Q: What is the starting design, and how does it sit on its target, an integron gene cassette protein from an uncultured bacterium?

Target: MARAKLLIVPVLVLATACGYFKSGTWEDDPKNFRRAWGVPPPEGMNVIHSWYRRSAHFTREEVYYFELVGDPALAEAFAEVNNMAAADPATLEGHGFCFDRPEWFAPEHPDRYHVWVGPRRSSLVLREEESDRIFVYACQL

Starting binder: MNENYSRALRNVLFVITLAAKRAKSREEFMEAVKKLMAERGDRLTPEEKAEVKKVVEEYSLKN

Backbone model:
């Protein structure tokens, strides 16, 4: 009896955790930043739009799109860690995306952005030159 | 950066790099690293944790 009751509590906790890691697509979900990077957005960083897709936790498929405002350092940090290279703003038009690009992932004036592209076009970052607006895309299949 | 880094390691290093660029002090940076590793550290192999430690030490030396 006591062992069975003790097992019920851990099973419920595990079931909740497993549900958190299930495959899915989440659009504008406040949890998407944490899904992608394991922490909430830093103070002053605002997630304007997000799109996150993950397959079952035993696979490596992960795709995300973010529109962020608040700190351009995020673009530089992401580009640095992912060994991204500077690219022409026109690259956005020809970049091929793993899944349908959200309509909001469309900078109004692309020529005002610094652009980085990851190896094998696995990621794309755009940072507006005179603001703190950032677009981030990554695809790992 | 090593192109063979796992996704988990790259994401942790991204957050550490961001924290290094944002932190106002070494103490603030180290607190951010501590919180991150509590949340995501279990996803890393011992070798990957050693790489994280090396990167954190490099940022700490730069102030």
């Amino acid at each position: 009896m006591a062992r069975a009751k003790l097992l019920i509590v851990p099973v419920l906790v595990l079931a909740t955790a497993c549900g958190y890691f299930k495959s899915g697509t989440w659009e504008d979900d406040p949890k998407n930043f944490r899904r992608a990077w394991g922490v909430p957005p830093p103070e002053g960083m605002n997630v304007i739009h997000s799109w996150y897709r993950r397959s079952a936790h035993f696979t490596r498929e992960e795709v995300y799109y973010f529109e962020l405002v608040g700190d351009p350092a995020l673009a530089e940090a992401f580009a640095e860690v992912n060994n991204m290279a500077a690219a022409d703003p026109a690259t956005l038009e020809g970049h091929g995306f793993c899944f349908d690009r959200p309509e909001w992932f469309a900078p109004e004036h692309p020529d005002r952005y610094h652009v980085w592209v990851g190896p094998r076009r696995s990621s794309l970052v755009l940072r507006e030159e005179e603001s703190d607006r950032i677009f981030v895309y990554a695809c790992q299949l | 950066m090593n192109e063979n880094y796992s996704r988990a390691l790259r994401n942790v290093l991204f957050v550490i790099t961001l924290a290094a660029k944002r932190a106002k002090s070494r103490e603030e940076f180290m607190e951010a690293v501590k919180k991150l590793m509590a949340e995501r550290g279990d996803r890393l192999t011992p070798e990957e944790k050693a790489e994280v430690k090396k990167v954190v030490e490099e940022y700490s030396l730069k102030n």

A: This 63-residue minibinder lays its first helix across the target. Its Phe14 nestles among target Trp37, Leu74, Ala77, Phe78 and Val81, while its Thr17, Leu18 and Lys21 follow the target helix bearing Ala73 and Ala77. Binder Arg7 and Arg22 form salt bridges at either end, and Glu39 and Arg40 on the second helix meet target Arg34 and its neighbours. Nothing here is measured in a lab: the structures are predicted, and every effect is judged from the modelled interface.

Q: What do p.Arg7Met and p.Asn11Phe do to the starting binder?

A: The predicted effect is strongly negative. Binder Arg7 originally pairs with target Glu62, and Asn11 hydrogen-bonds to the backbone of target Ala36. Neither replacement can make those bonds, but the variant has no reliable pose to show which change matters.

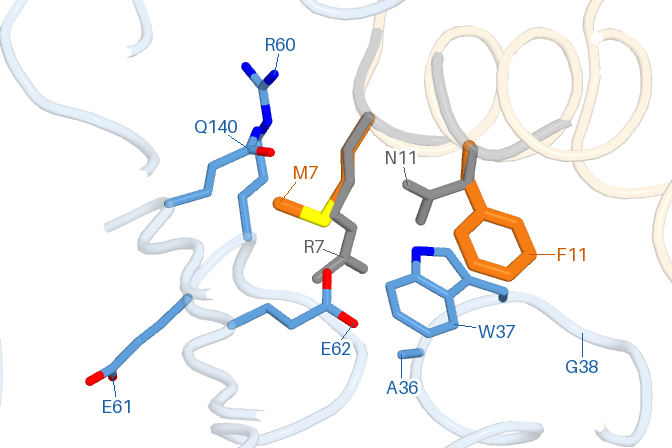
Binder p.Arg7Met and p.Asn11Phe, overlaid on the earlier pose near target Ala36, Trp37 and Glu62, with old side chains gray, new ones orange and target residues blue. The close-ups each come from a single predicted structure, whose polar contacts are dashed; the text goes by what most predictions agree on, which may be fewer bonds.

Q: What about p.Thr17Tyr in the first helix?

A: It is predicted to impair binding severely. Binder Thr17 rests on target Ala77 and Val81, whereas tyrosine reaches Leu74 and hydrogen-bonds to Asp71. The pose shifts, and binder Arg22 loses its salt bridge to that aspartate. The ring may be too large for the original arrangement.

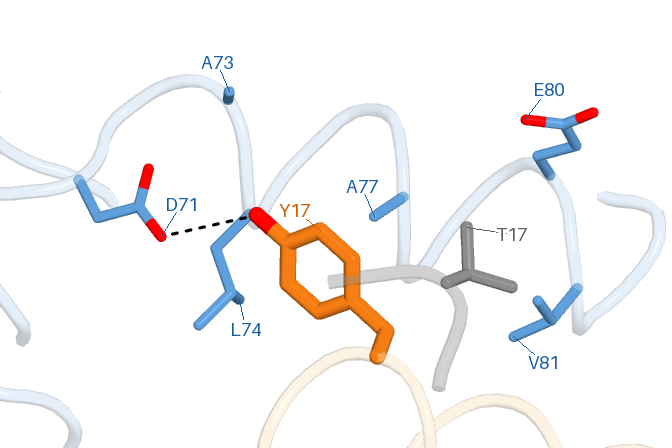
Binder p.Thr17Tyr with target Asp71, Leu74, Ala77 and Val81.

Q: And p.Lys21Ile, one turn along?

A: The predicted effect is negative and large, with no dependable pose. Binder Lys21 lies along target Ala73, Glu76 and Ala77. A flexible, positively charged chain plausibly suits this acidic edge better than a short, branched one.

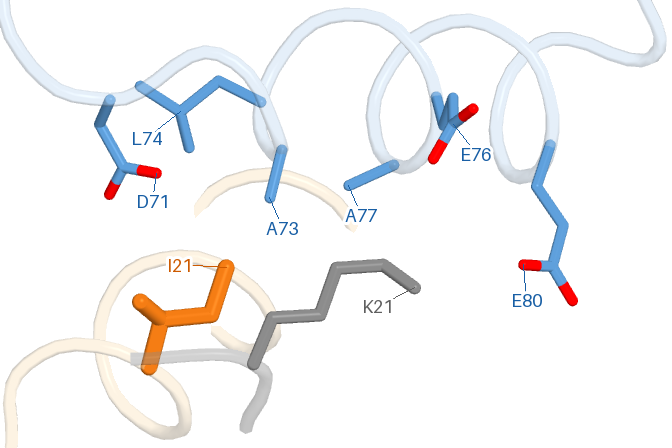
Binder p.Lys21Ile beside target Ala73, Glu76 and Ala77.

Q: How does p.Val15Phe fare?

A: It is predicted to impair binding. Binder Val15 touches target Trp37 and Val39, and phenylalanine adds Phe33 and Pro42. Meanwhile binder Arg22 leaves Pro42 and Arg7 leaves target Gln140, so the ring may gain its contacts at a cost to the wider fit.

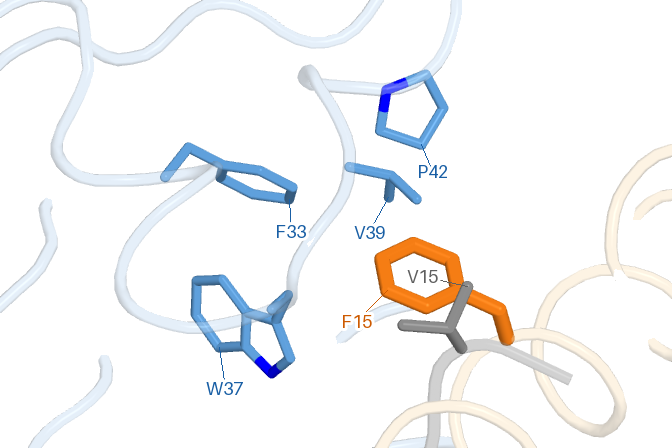
Binder p.Val15Phe with target Phe33, Trp37, Val39 and Pro42.

Q: What happens with p.Asn11Val?

A: The predicted effect is negative. Valine still lies against target Trp37 but cannot hydrogen-bond to the backbone of Ala36 as the binder's asparagine does. That suggests the position needs a polar group.

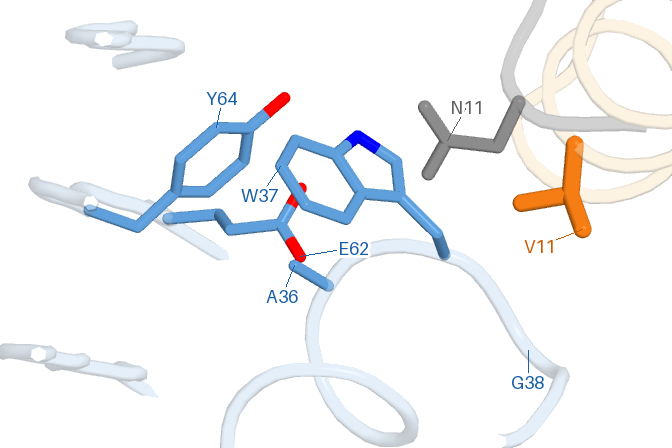
Binder p.Asn11Val near target Ala36 and Trp37.

Q: What comes of combining p.Arg22Met and p.Arg40Met?

A: The pair is predicted to improve binding, and this variant becomes the running best. Binder Met22 stays against target Pro42 and Asp71, without arginine's salt bridge or its hydrogen bond to the Glu43 backbone. Binder Met40 stays on target Gly38 but gives up bonds to the backbone of Arg34 and Arg35. Removing positive charge near those target arginines may help, and methionine is easier to strip of water, though neither mutation can be credited separately.

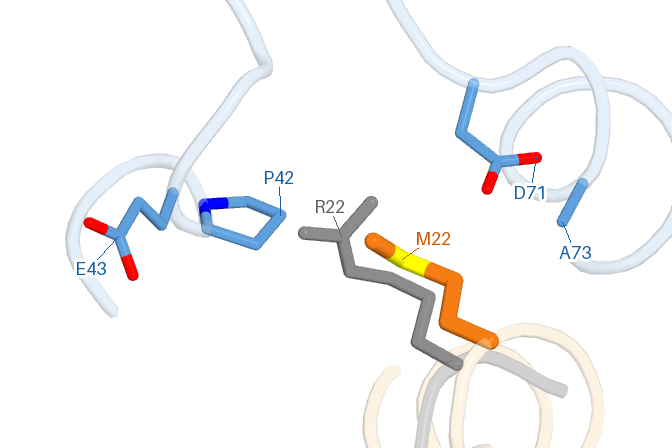
Binder p.Arg22Met with target Pro42, Glu43 and Asp71.

Q: With both methionines carried forward, what do p.Leu18Ile and p.Glu39Ile do?

A: They are predicted to impair binding greatly, and the model cannot place the variant reliably. In the running best, Leu18 covers target Ala73, Leu74 and Ala77, and Glu39 pairs with target Arg34. Isoleucine branches closer to the backbone than leucine and lacks glutamate's charge, so either change could contribute.

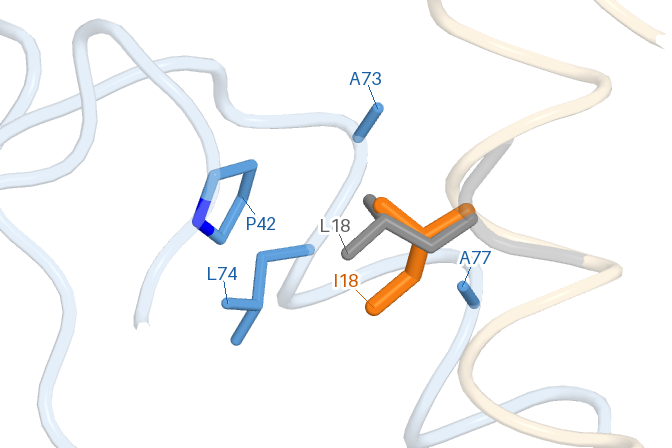
Binder p.Leu18Ile, overlaid on the earlier pose beside target Ala73, Leu74 and Ala77.

Q: How about p.Phe14Tyr with p.Met22Leu?

A: Their predicted effect is strongly negative, leaving no trustworthy pose. Tyrosine would bring a hydroxyl into the oily hollow that binder Phe14 fills between target Trp37, Leu74 and Phe78, a likely cost. Leucine might also fit target Pro42 and Asp71 less well than methionine.

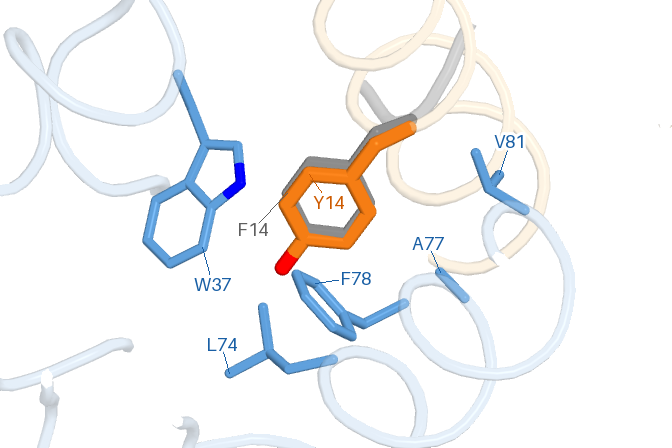
Binder p.Phe14Tyr among target Trp37, Leu74, Ala77, Phe78 and Val81.

Q: What is the result of p.Lys21Tyr with p.Glu39Tyr?

A: The predicted effect is neutral, so the running best stands. Binder Lys21, which by now also pairs with target Glu80, gives way to a ring that only grazes Ala73. Binder Tyr39 lies on target Arg34 and Gly38 in place of a salt bridge. The pose shifts, bringing binder Arg7 to target Tyr64, Asn82 and Ala138, which may offset the losses.

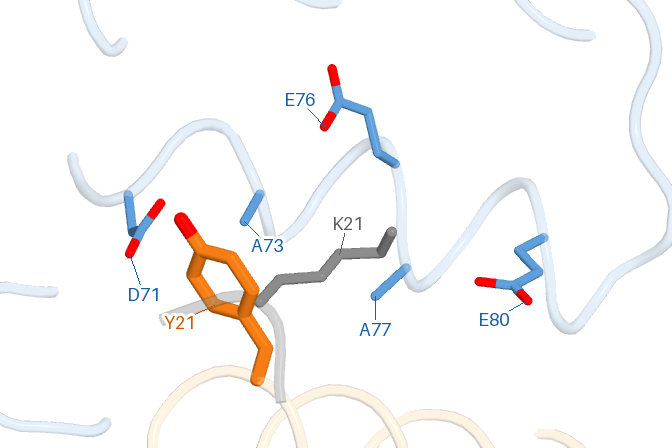
Binder p.Lys21Tyr near target Ala73, Glu76, Ala77 and Glu80.

Q: And p.Leu18Val alone?

A: It is predicted to impair binding sharply. The binder's valine still touches target Leu74 and Ala77 but no longer reaches Ala73. Although the visible change is small, it suggests that this position needs a longer hydrophobic side chain.

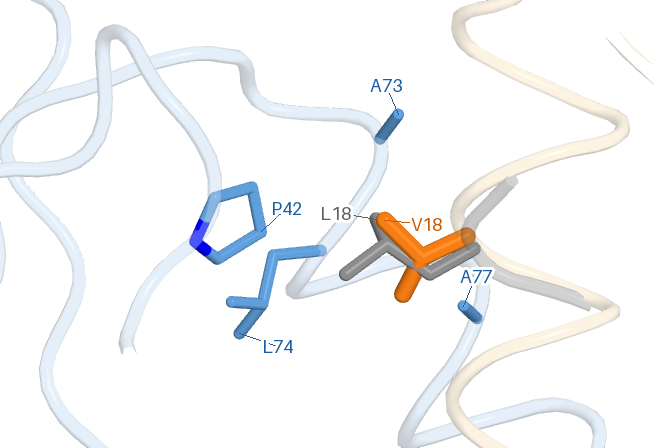
Binder p.Leu18Val with target Ala73, Leu74 and Ala77.

Q: What does p.Arg7Ile do?

A: The predicted effect is positive, and it joins the running best. Binder Arg7 pairs with target Glu62 but also sits near the like charge of Arg54. Isoleucine instead fits against target Glu62, Ala138, Cys139 and Gln140, and its backbone hydrogen-bonds to Gln140. Binder Asn11 now bonds to target Glu62 and Tyr64 as well. A compact side chain seems to relieve repulsion and let the helix settle against these strands. The earlier methionine also removed the charge, but came with a mutation at Asn11.

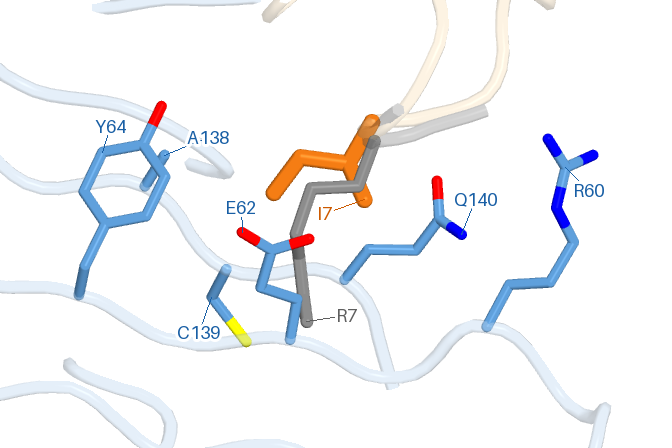
Binder p.Arg7Ile, with the old binder overlaid on the new pose near target Glu62, Tyr64, Ala138, Cys139 and Gln140.

Q: On that background, what about p.Leu18Val with p.Glu39Trp?

A: A large negative effect is predicted. Binder Val18 again falls short of target Ala73, and binder Leu13, Phe14 and Thr17 each lose some packing on the same target helix. Binder Trp39 trades the salt bridge with target Arg34 for packing and a bond to its backbone. Given its earlier result alone, valine is the likelier cause.

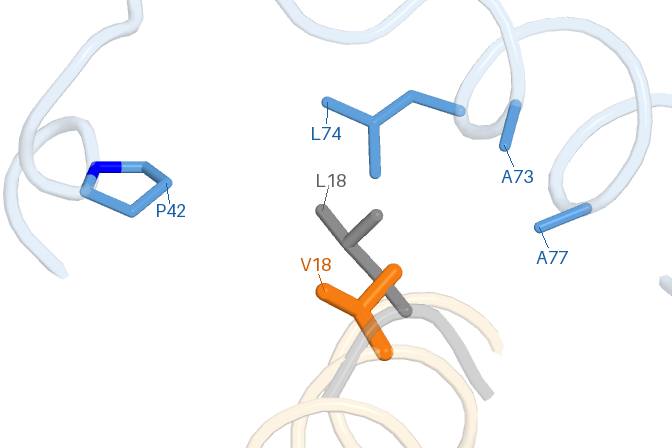
Binder p.Leu18Val beside target Ala73 and Leu74.

Q: How do p.Arg10Met and p.Phe14Ile turn out?

A: Together they are predicted to impair binding. Binder Met10 touches target Phe78 and Asn82 but lacks arginine's hydrogen bond to Asn82. Binder Ile14 keeps target Ala77, Phe78 and Val81 while losing Trp37 and Leu74, so it probably underfills the hollow. The two costs cannot be separated.

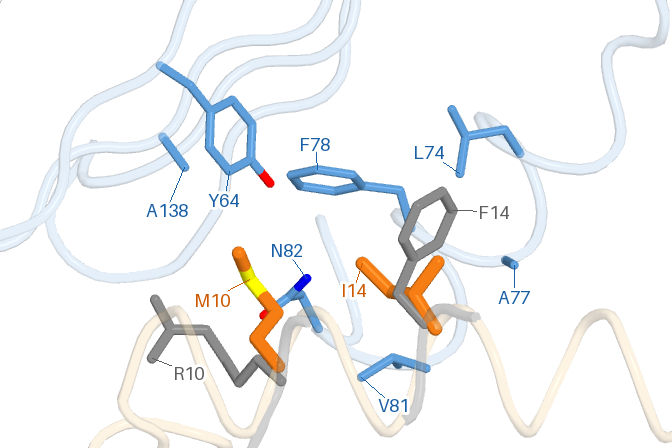
Binder p.Phe14Ile and p.Arg10Met with target Leu74, Phe78, Val81 and Asn82.

Q: What about p.Leu18Phe with p.Asn63Leu?

A: This variant is predicted to improve binding, and the running best takes on both mutations. Binder Phe18 meets target Ala73 and Leu74, as leucine does, while binder Met22 moves from target Pro42 to Asp71. Position 63, at the binder's tail, has no lasting target contact with either side chain. Fuller coverage by the ring is a reasonable inference that agrees with the valine results, but an indirect effect from the tail remains possible.

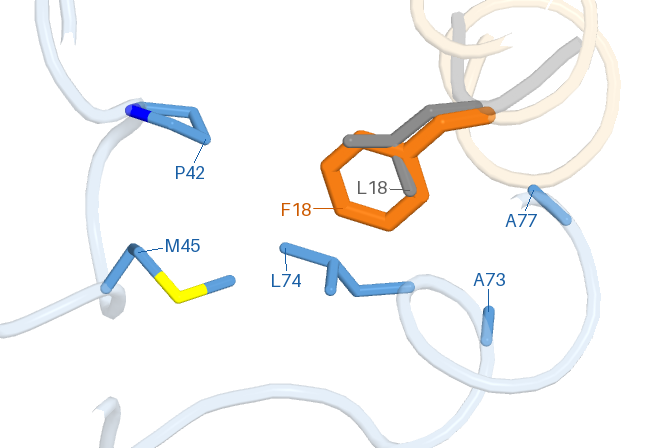
Binder p.Leu18Phe near target Pro42, Met45, Ala73 and Leu74.

Q: What do p.Met1Tyr and p.Glu39Ile bring?

A: Their predicted effect is negative. Binder Met1 has no stable partner in the running best, whereas tyrosine reaches target Asn82, Asn83 and Pro119. Binder Ile39 touches target Arg34 and Gly38 without the salt bridge. That loss may count, although the earlier variant with Tyr39 lost the bridge at no net cost.

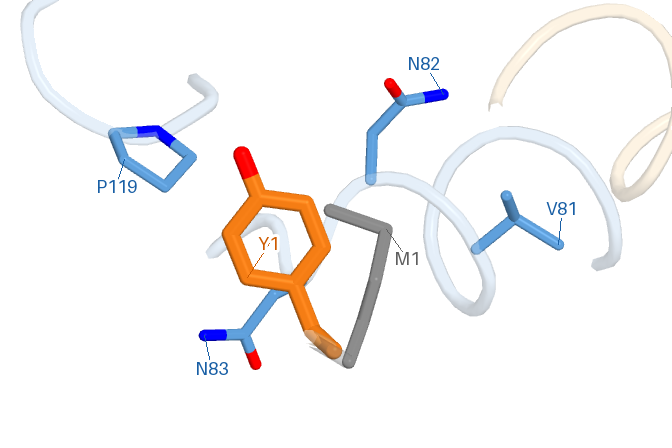
Binder p.Met1Tyr with target Asn82, Asn83 and Pro119.

Q: And p.Thr17Val with p.Tyr59Lys?

A: Predicted binding is essentially unchanged, and neither is kept. Valine, similar in shape to threonine, holds the same place on target Ala77 and Val81. In the binder's third helix, Lys59 forms a salt bridge with target Glu80 where tyrosine has no regular contact. Such bridges often add little when exposed to water.

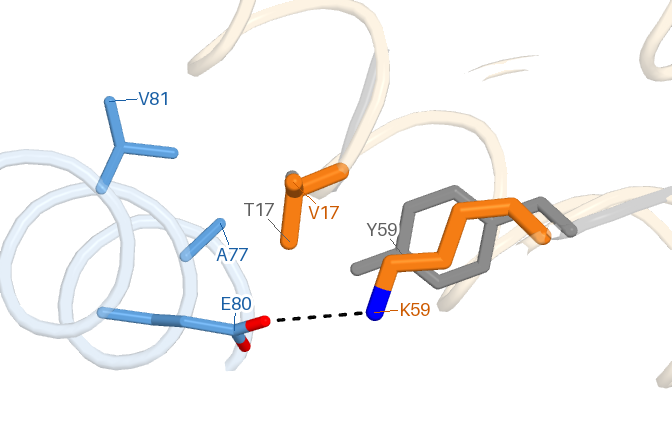
Binder p.Thr17Val and p.Tyr59Lys near target Ala77, Glu80 and Val81.

Q: How does p.Met1Tyr fare with p.Val15Phe?

A: The pair is predicted to impair binding substantially. Binder Tyr1 reaches target Asn82 and Asn83, and Phe15 extends beyond valine's contact with target Trp37 to Phe33, Val39 and Pro42. These added contacts do not explain the drop, though Phe15 is also unfavorable alone.

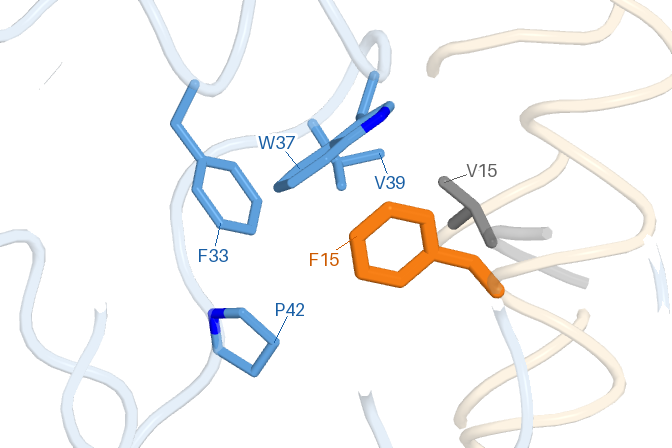
Binder p.Val15Phe among target Phe33, Trp37, Val39 and Pro42.

Q: Which design is best overall?

A: The one carrying p.Arg7Ile, p.Leu18Phe, p.Arg22Met, p.Arg40Met and p.Asn63Leu. It is predicted to bind far better than the starting design, and its interface is modelled with confidence.

Final binder: MNENYSIALRNVLFVITFAAKMAKSREEFMEAVKKLMAEMGDRLTPEEKAEVKKVVEEYSLKL

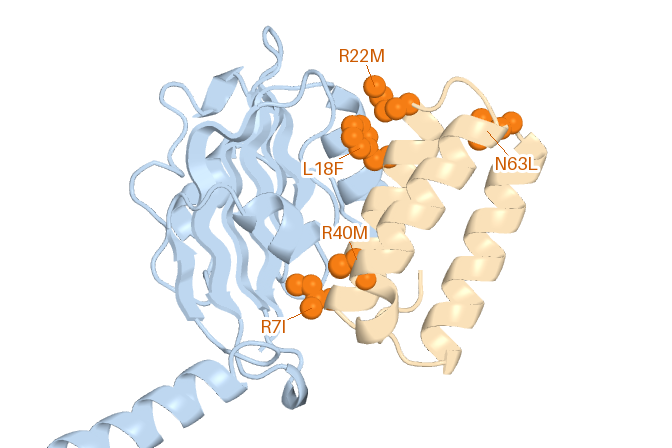
The whole final complex, with the target pale blue, the binder pale orange and side chains that differ from the start as orange spheres.

Q: What does this target want from a binder?

A: The predictions favor a helix with a hydrophobic face sized to the target's surface. Binder Phe14 fills the hollow by target Trp37, Leu74 and Phe78, and position 18 needs leucine or, apparently better, phenylalanine over target Ala73 and Leu74. Small side chains suit their neighbours: valine at 15, and threonine or valine at 17. Isoleucine at 7 fits beside target Ala138 and Gln140, and methionines at 22 and 40 are favored as a pair over arginines.

Among polar residues, the predictions support keeping binder Asn11, which bonds to target Ala36, Glu62 and Tyr64, and Lys21 along the acidic edge at target Glu76 and Glu80. The evidence for binder Arg10 and Glu39 is less direct, since each changes only alongside another mutation.

The predictions argue against the bulky rings tried at 15 and 17, valine at 11 or 18, isoleucine at 21, and probably replacing Phe14 with tyrosine or isoleucine. On this surface, extra contacts or salt bridges alone do not promise better predicted binding, and the fit of the main helix appears to matter more.